Our target is a bacterial 3-hydroxybutyryl-CoA dehydratase: MLVGCLVPGVTKKITREKINKYAQASGDFNPLHIDEEFARKTVFKGTIAHGLLSAAYISEMMSNWLGESWLEGGELEVSFLHPVRSGDTITAGGKVIDISQNGSAEKIICEVYCQNQEGDLVIKGLCSCKINKYSKGV

Our starting nanobody, numbered sequentially along its chain, is: QVQLQESGGGLVQPGGSLRLSCAASGSISSSSDMGWYRQAPGKQRELVAAITAGGYTDYADSVKGRFTISRDNAKNTVYLQMNSLKPEDTAVYYCTAYDYFRSREYWGQGTQVTVSS

Modelled complex:
């Protein structure tokens, strides 16, 4: 693994059904996400997806790529830059920007992002993951 | 503990200009979308302008071309430049912020803008 390596991306269509399922699973029933009449009168002019639903696709991308290492010790820090709506297509991507050694483990740092179908940056962030070479070899 | 503090309101003649500011204090992040609403006496509160954390802007039709929203993310401050003011712009102007991480809306206390001869 080298600095500059691209993370294999994930692309998802955001639907009303996915947003409603996320509200149920998370317990976040803010009417901005679920009540079209309420949300139409806000700065968003309609309902928006939960920020954390979109961030979850970055975690899915990292889990697909790094497997158990991500699940065990992955860390993610993000900034939300643009709303996501039902009907949007979100692509998660990333790039390795640093690799450091800590004894028998490597720590990788990636830039990560989500973009919508129009190329707007929806999320940007950093993530890190420890890869224990001994655990991987055994 | 997020607070929004508006300033810059006042009395102005028709055709004049004002610049509103809204400073966010506490733990609100630059990861928030911000905006301005207004409420005239006897009317419902209405959207005026919005700006995303990434800098994308939107305006009510009634203010397009006359009002400009901008932000300084380093200072967690949003601005509303109001030009060519009309008597119908008279209202209390409220700053808002939406924190995506907390899924919460925050509102300021409002600042009065009065446009009259």
């Amino acid at each position: 693994m080298l600095v500059g390596c691209l993370v294999p991306g994930v692309t998802k269509k955001i639907t009303r059904e996915k947003i409603n399922k996320y509200a149920q699973a998370s317990g976040d029933f803010n009417p901005l996400h679920i009540d079209e009449e309420f949300a139409r009168k806000t700065v968003f002019k309609g309902t928006i997806a939960h920020g954390l639903l979109s961030a979850a696709y970055i975690s899915e991308m990292m889990s697909n790529w790094l497997g158990e290492s991500w699940l065990e010790g992955g860390e993610l820090e993000v900034s939300f830059l643009h709303p996501v709506r039902s009907g949007d297509t979100i692509t998660a991507g990333g790039k390795v920007i640093d690799i450091s050694q800590n004894g028998s483990a490597e720590k990788i740092i990636c830039e990560v992002y989500c973009q919508n179908q129009e190329g707007d940056l929806v999320i940007k962030g950093l993530c890190s993951c420890k890869i224990n070479k001994y655990s991987k070899g055994v | 503990q997020v607070q929004l503090q508006e300033s810059g309101g006042g009395l102005v003649q028709p055709g004049g200009s004002l610049r509103l500011s809204c400073a966010a204090s506490g733990s609100i992040s630059s990861s928030s979308d911000m905006g301005w609403y207004r409420q005239a006496p006897g009317k419902q509160r209405e959207l005026v302008a919005a700006i995303t954390a990434g800098g994308y802007t939107d305006y009510a039709d009634s203010v397009k071309g006359r009002f400009t929203i901008s932000r300084d993310n380093a200072k967690n401050t949003v601005y509303l430049q109001m030009n060519s003011l009309k008597p119908e712009d008279t209202a209390v102007y409220y700053c808002t912020a939406y924190d995506y991480f907390r899924s919460r809306e925050y509102w300021g206390q409002g600042t009065q803008v009065t446009v009259s001869s």

Everything we say about structures and binding comes from computed predictions, not measurements.

## Mutant 1

We begin with two substitutions in the nanobody's CDR3, tyrosine 100 to leucine and serine 103 to glutamine. The predicted effect on binding: strongly unfavorable. In the baseline, our best design so far, Tyr100 packs against the target's Phe80 and Pro83, while Ser103 hydrogen-bonds to its Asp28, Asn30 and His33. The mutant finds no reliable pose, and we cannot separate the two changes.

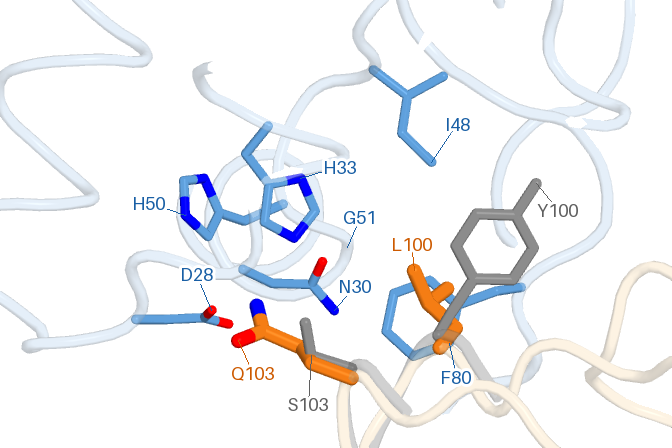
Tyrosine 100 to leucine and serine 103 to glutamine, overlaid on the baseline pose near target Asp28, His33 and Phe80, with old side chains gray, new ones orange and target residues blue. These views use one predicted model apiece and draw its polar contacts as dashes; only those that persist from model to model count as bonds in the text.

## Mutant 2

Should we change glycine 54 to phenylalanine and tyrosine 98 to phenylalanine, the target is expected to be held far more weakly. Gly54, in CDR2, makes a backbone-to-backbone hydrogen bond with target Leu81. Tyr98, in CDR3, lies against the target's Leu32, Phe44 and Ile48 and hydrogen-bonds to His33. No convincing complex emerges; either the added bulk or the missing hydroxyl could be responsible.

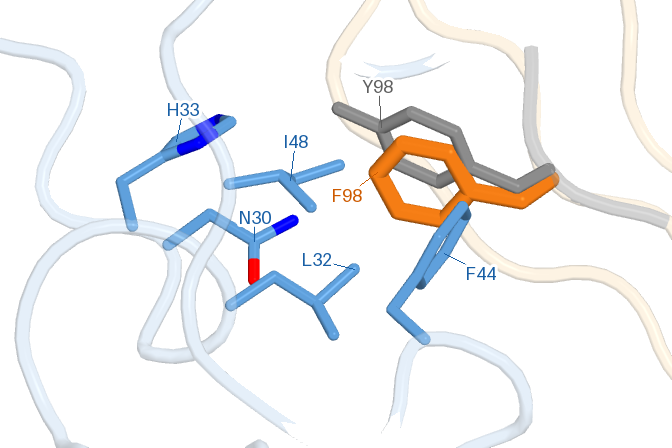
Tyrosine 98 to phenylalanine, overlaid on the baseline pose near target Leu32, His33 and Phe44.

## Mutant 3

With phenylalanine 101 to tyrosine and serine 103 to aspartate, both in CDR3, predicted affinity exceeds the baseline's. Phe101 touches the target's Leu52 and Phe80; tyrosine keeps Phe80 and adds a hydrogen bond to the Val78 backbone. Asp103 hydrogen-bonds to target Asn30 and His33, although it brings a like charge close to Asp28, and our Tyr98 loses its bond to His33. The credit belongs to the pair, and we carry both forward.

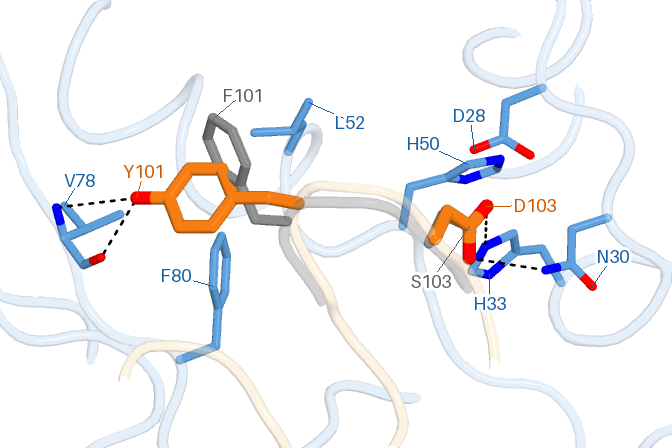
Phenylalanine 101 to tyrosine and serine 103 to aspartate, with target Asp28, Asn30, His33, Val78 and Phe80.

## Mutant 4

Now take glycine 54 to glutamine with tyrosine 101 to tryptophan. The computed effect: strongly unfavorable. Both original residues bond to the target's backbone, at Leu81 and Val78 respectively, and the mutant cannot be placed with confidence. Crowding is plausible at either site.

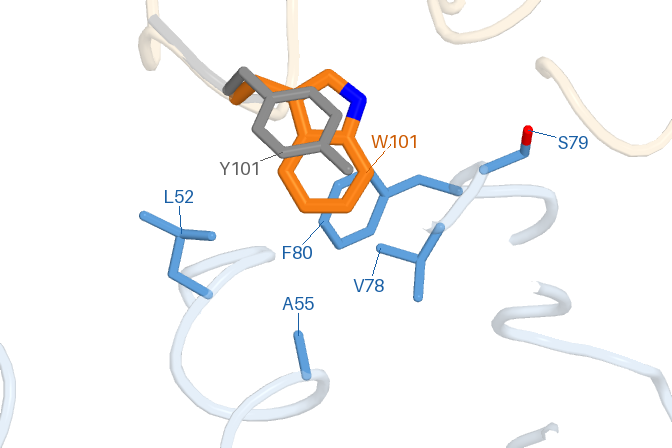
Tyrosine 101 to tryptophan, overlaid on the baseline pose near target Val78 and Phe80.

## Mutant 5

If we adopt aspartate 103 to glutamate, the modelled grip on the target becomes much weaker, with no dependable pose. The charge is unchanged, so we suspect length: an extra methylene may push the carboxylate out of register with target Asn30 and His33.

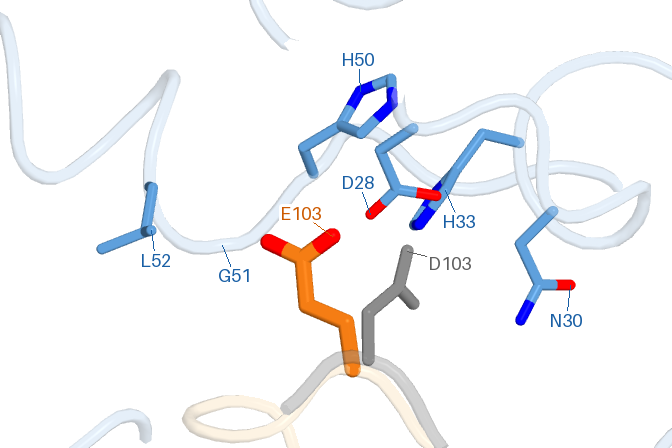
Aspartate 103 to glutamate, with target Asp28, Asn30 and His33.

## Mutant 6

The predicted affinity from serine 31 to valine, in CDR1, trails the baseline's. Serine rests on target Phe80, whereas valine makes no lasting contact. Our Ser32 picks up a bond to the Phe80 backbone, but Thr52 loses its bond to target Leu81, and Tyr101 lets go of Val78 and Phe80. The branched side chain seems to unsettle this whole patch.

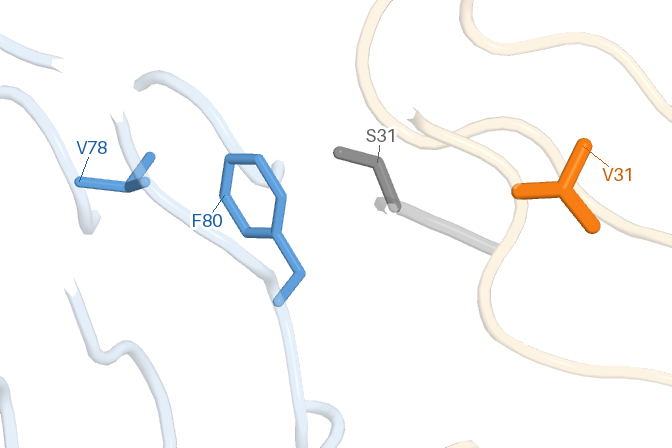
Serine 31 to valine, with target Val78 and Phe80.

## Mutant 7

Next, tyrosine 100 to arginine. The predicted effect: strongly unfavorable. The ring that sits against target Phe80 gives way to a flexible, charged chain, and no trustworthy pose remains. This largely nonpolar surface probably accommodates charge poorly.

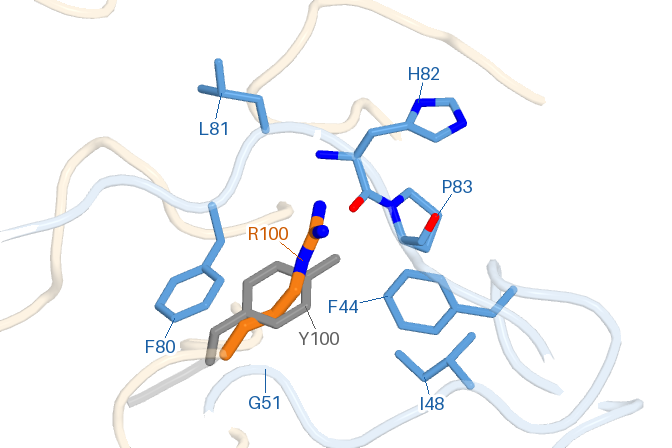
Tyrosine 100 to arginine, with target Phe44, Phe80 and Pro83.

## Mutant 8

Should we adopt glutamate 105 to phenylalanine, in CDR3, the target is expected to be held more tightly. Glutamate has no stable partner, but phenylalanine settles against the target's Leu32, Thr42 and Phe44. It likely buries nonpolar surface that a carboxylate cannot use. This becomes our baseline.

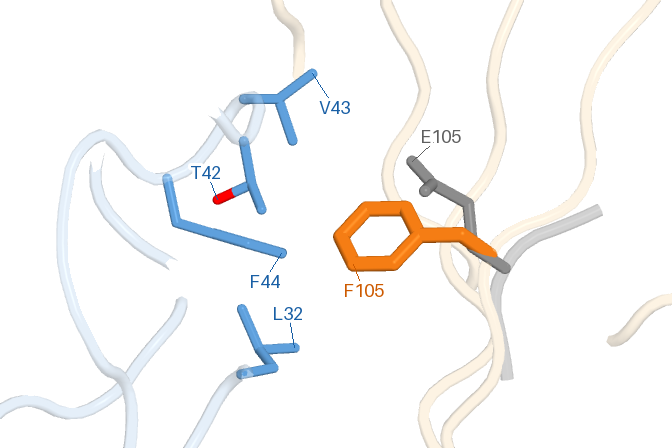
Glutamate 105 to phenylalanine, with target Leu32, Thr42 and Phe44.

## Mutant 9

With serine 32 to threonine, in CDR1, computed affinity exceeds the baseline's. Neither residue consistently touches the target, and our Ser31 actually loses its packing on target Ser79, so the contacts do not explain the gain. We keep the threonine.

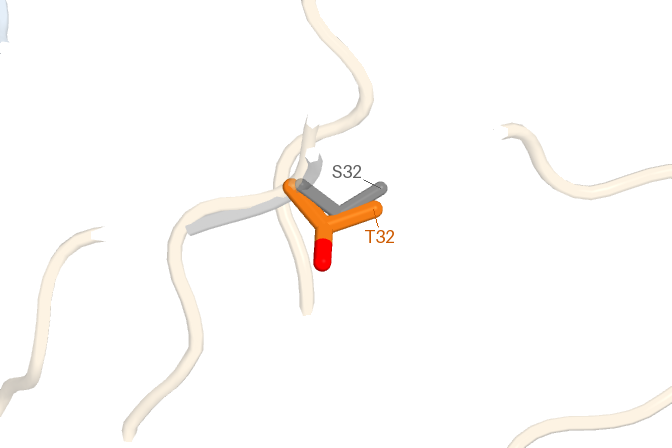
Serine 32 to threonine, with no target residue near enough to draw.

## Mutant 10

What about arginine 104 to glutamine, in CDR3? The predicted effect: essentially none. Neither side chain steadily engages the target, which may be why the charge matters so little. Arginine stays.

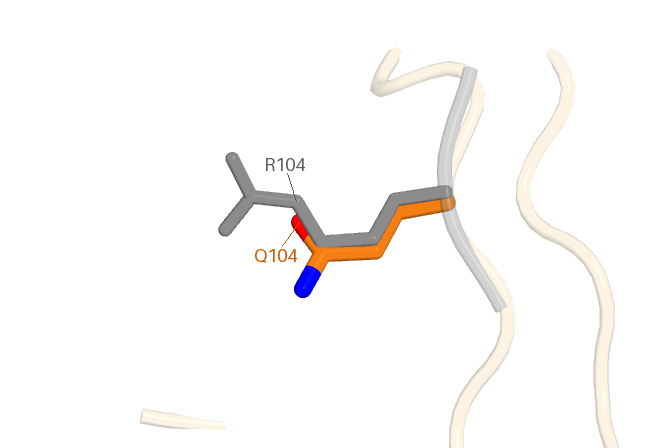
Arginine 104 to glutamine, with no target residue close enough to show.

## Mutant 11

If we change tyrosine 100 to threonine, the target is predicted to be held more weakly. Threonine still reaches target Phe80, but next door our Tyr101 loses both its packing and its hydrogen bond at Val78. Perhaps Tyr100 helps position its neighbor.

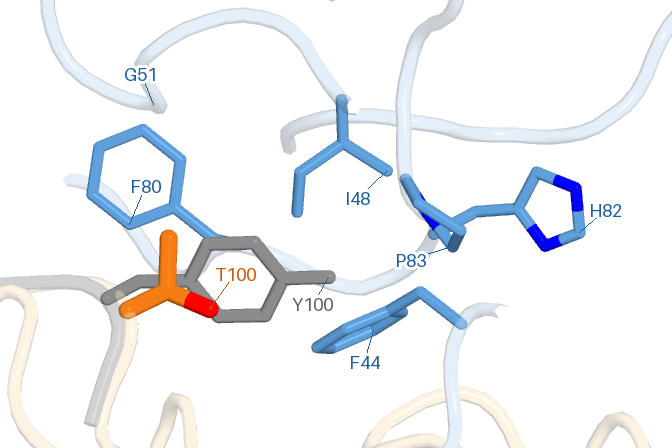
Tyrosine 100 to threonine, with target Phe44, Phe80 and Pro83.

## Mutant 12

The modelled affinity from phenylalanine 105 to alanine falls far below the baseline's. Alanine loses the packing on target Leu32, Thr42 and Phe44, and our Ala50 comes away from Val43. Framework Tyr37 gains a bond to the target's Thr42 backbone, evidently too little to compensate. So the ring itself appears to matter, beyond simply removing glutamate's charge.

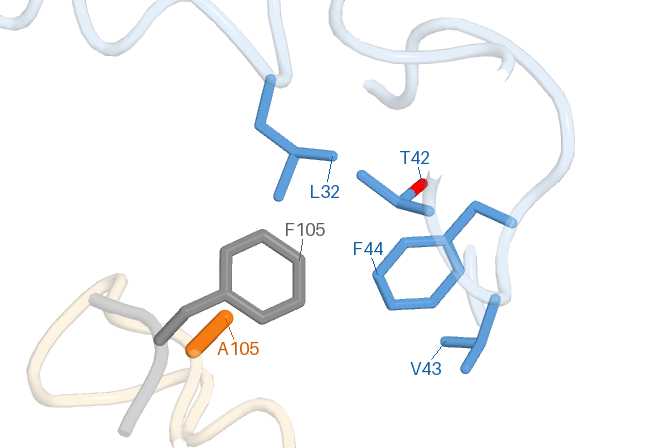
Phenylalanine 105 to alanine, with target Leu32, Thr42 and Phe44.

## Mutant 13

Consider aspartate 103 to asparagine. The computed effect: strongly unfavorable. Yet asparagine keeps the bonds to target Asn30 and His33 and replaces the like-charge approach to Asp28 with a hydrogen bond. Those contacts do not account for the drop, which cautions us against judging a design by its hydrogen bonds alone.

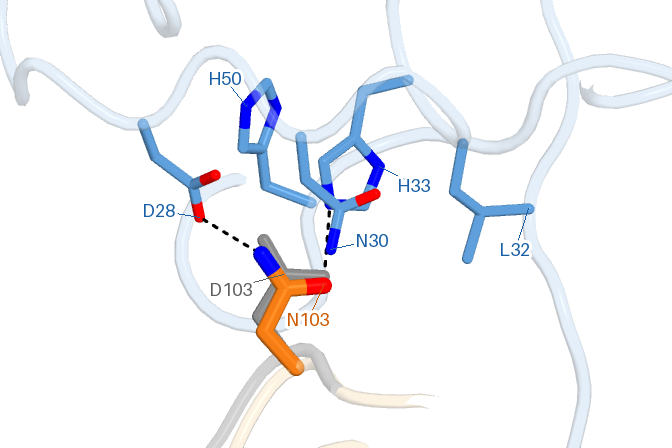
Aspartate 103 to asparagine, with target Asp28, Asn30 and His33.

## Mutant 14

Should we combine glycine 35 to valine with aspartate 103 to asparagine, we expect a much weaker hold on the target. Gly35, in CDR1, only grazes target Val43, and the mutant yields no credible pose. Asparagine is already costly alone, so valine's share is uncertain.

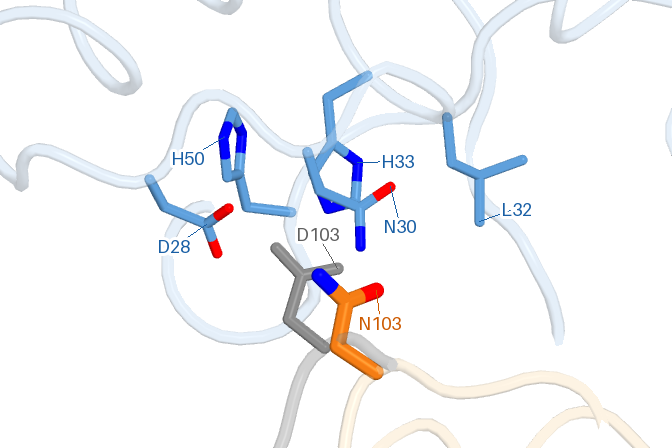
Aspartate 103 to asparagine in the double mutant, with target Asp28, Asn30 and His33.

## Mutant 15

With tyrosine 101 to lysine and aspartate 103 to asparagine, predicted affinity lags far behind the baseline's. We give up the ring lying on target Val78 and Phe80 as well as the carboxylate beside His33, and the placement becomes unreliable. Again, we cannot judge the accompanying substitution separately from the asparagine.

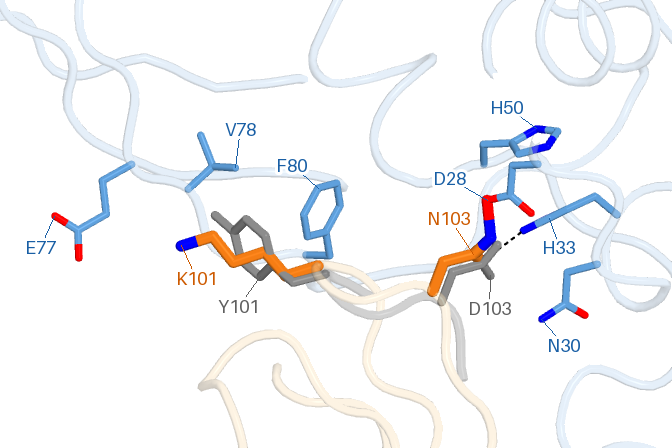
Tyrosine 101 to lysine and aspartate 103 to asparagine, with target Asn30, His33, Val78 and Phe80.

## Mutant 16

Now tyrosine 101 to asparagine with phenylalanine 105 to isoleucine. The modelled effect: unfavorable. Asn101 loses target Val78 and merely brushes Phe80. Ile105 keeps target Leu32 but exchanges Thr42 and Phe44 for Phe38. Our Tyr37 shifts its hydrogen bond from the Val43 backbone to that of Thr42, and our Tyr98 gains packing on Ile48. Either lost ring could explain the decline.

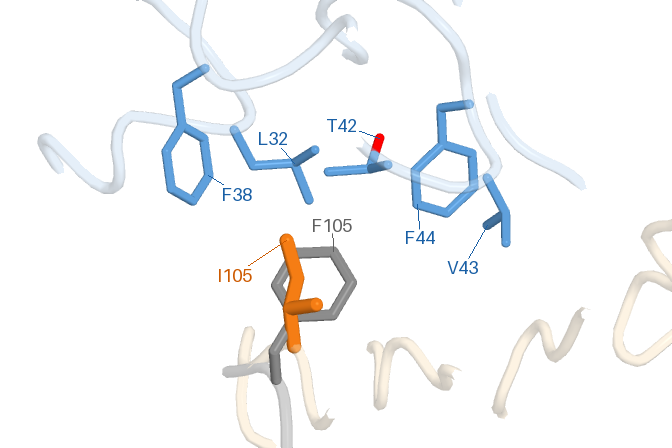
Phenylalanine 105 to isoleucine, with target Leu32, Phe38, Thr42 and Phe44.

## Mutant 17

If we adopt tyrosine 100 to tryptophan, the target is expected to be held more weakly. The larger ring keeps target Phe80 and also reaches Phe44, Ile48, Gly51 and Pro83. Broader contact brings no benefit here, and the contacts alone do not tell us why.

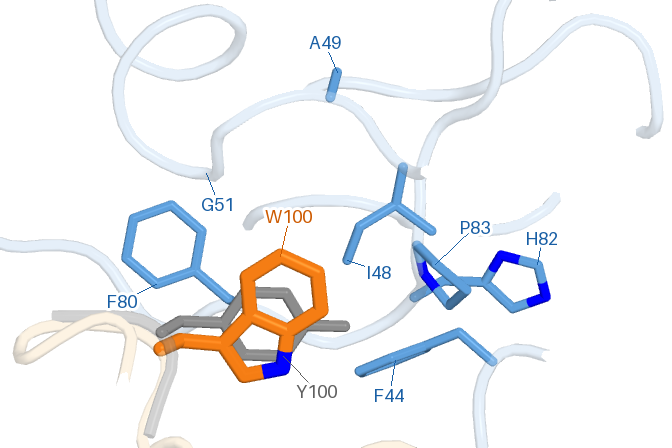
Tyrosine 100 to tryptophan, with target Phe44, Ile48, Gly51, Phe80 and Pro83.

## The design and its target

Our best design is mutant 9, which carries serine 32 to threonine, phenylalanine 101 to tyrosine, serine 103 to aspartate and glutamate 105 to phenylalanine. It has a confidently modelled interface and is predicted to bind far better than the starting nanobody.

Here is its sequence: QVQLQESGGGLVQPGGSLRLSCAASGSISSSTDMGWYRQAPGKQRELVAAITAGGYTDYADSVKGRFTISRDNAKNTVYLQMNSLKPEDTAVYYCTAYDYYRDRFYWGQGTQVTVSS

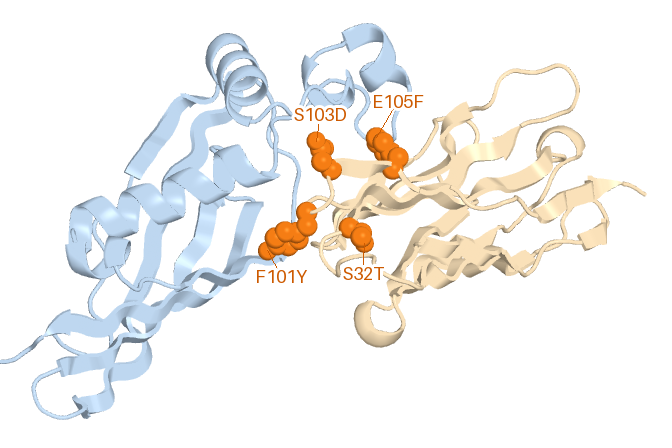
The final complex, with the target pale blue, the nanobody pale orange and the changed side chains as orange spheres.

So what does this target want? The predictions favor aromatic rings on its nonpolar patches: Phe105 alongside Tyr98 against the target's Leu32 and Phe44, and Tyr100 and Tyr101 against its Phe80. At the target's Asn30 and His33 they favor the short carboxylate of Asp103, despite nearby Asp28. They also prefer serine to valine at binder position 31 and, for unclear reasons, threonine to serine at 32.

The modelled interface also relies on the target's exposed backbone, with our Tyr101 bonding to Val78, Ser31 to Phe80, Thr52 and Gly54 to Leu81, and Tyr37 to Lys41 and Val43. Our Asp58 adds a salt bridge to target Lys45.

On the binder, the predictions argue against glutamate or asparagine at 103, alanine or glutamate at 105, and arginine, threonine or tryptophan at 100. Replacing Gly35, Gly54, Tyr98 or Tyr101 also fares poorly, but we see those changes only in pairs, so that warning is less certain.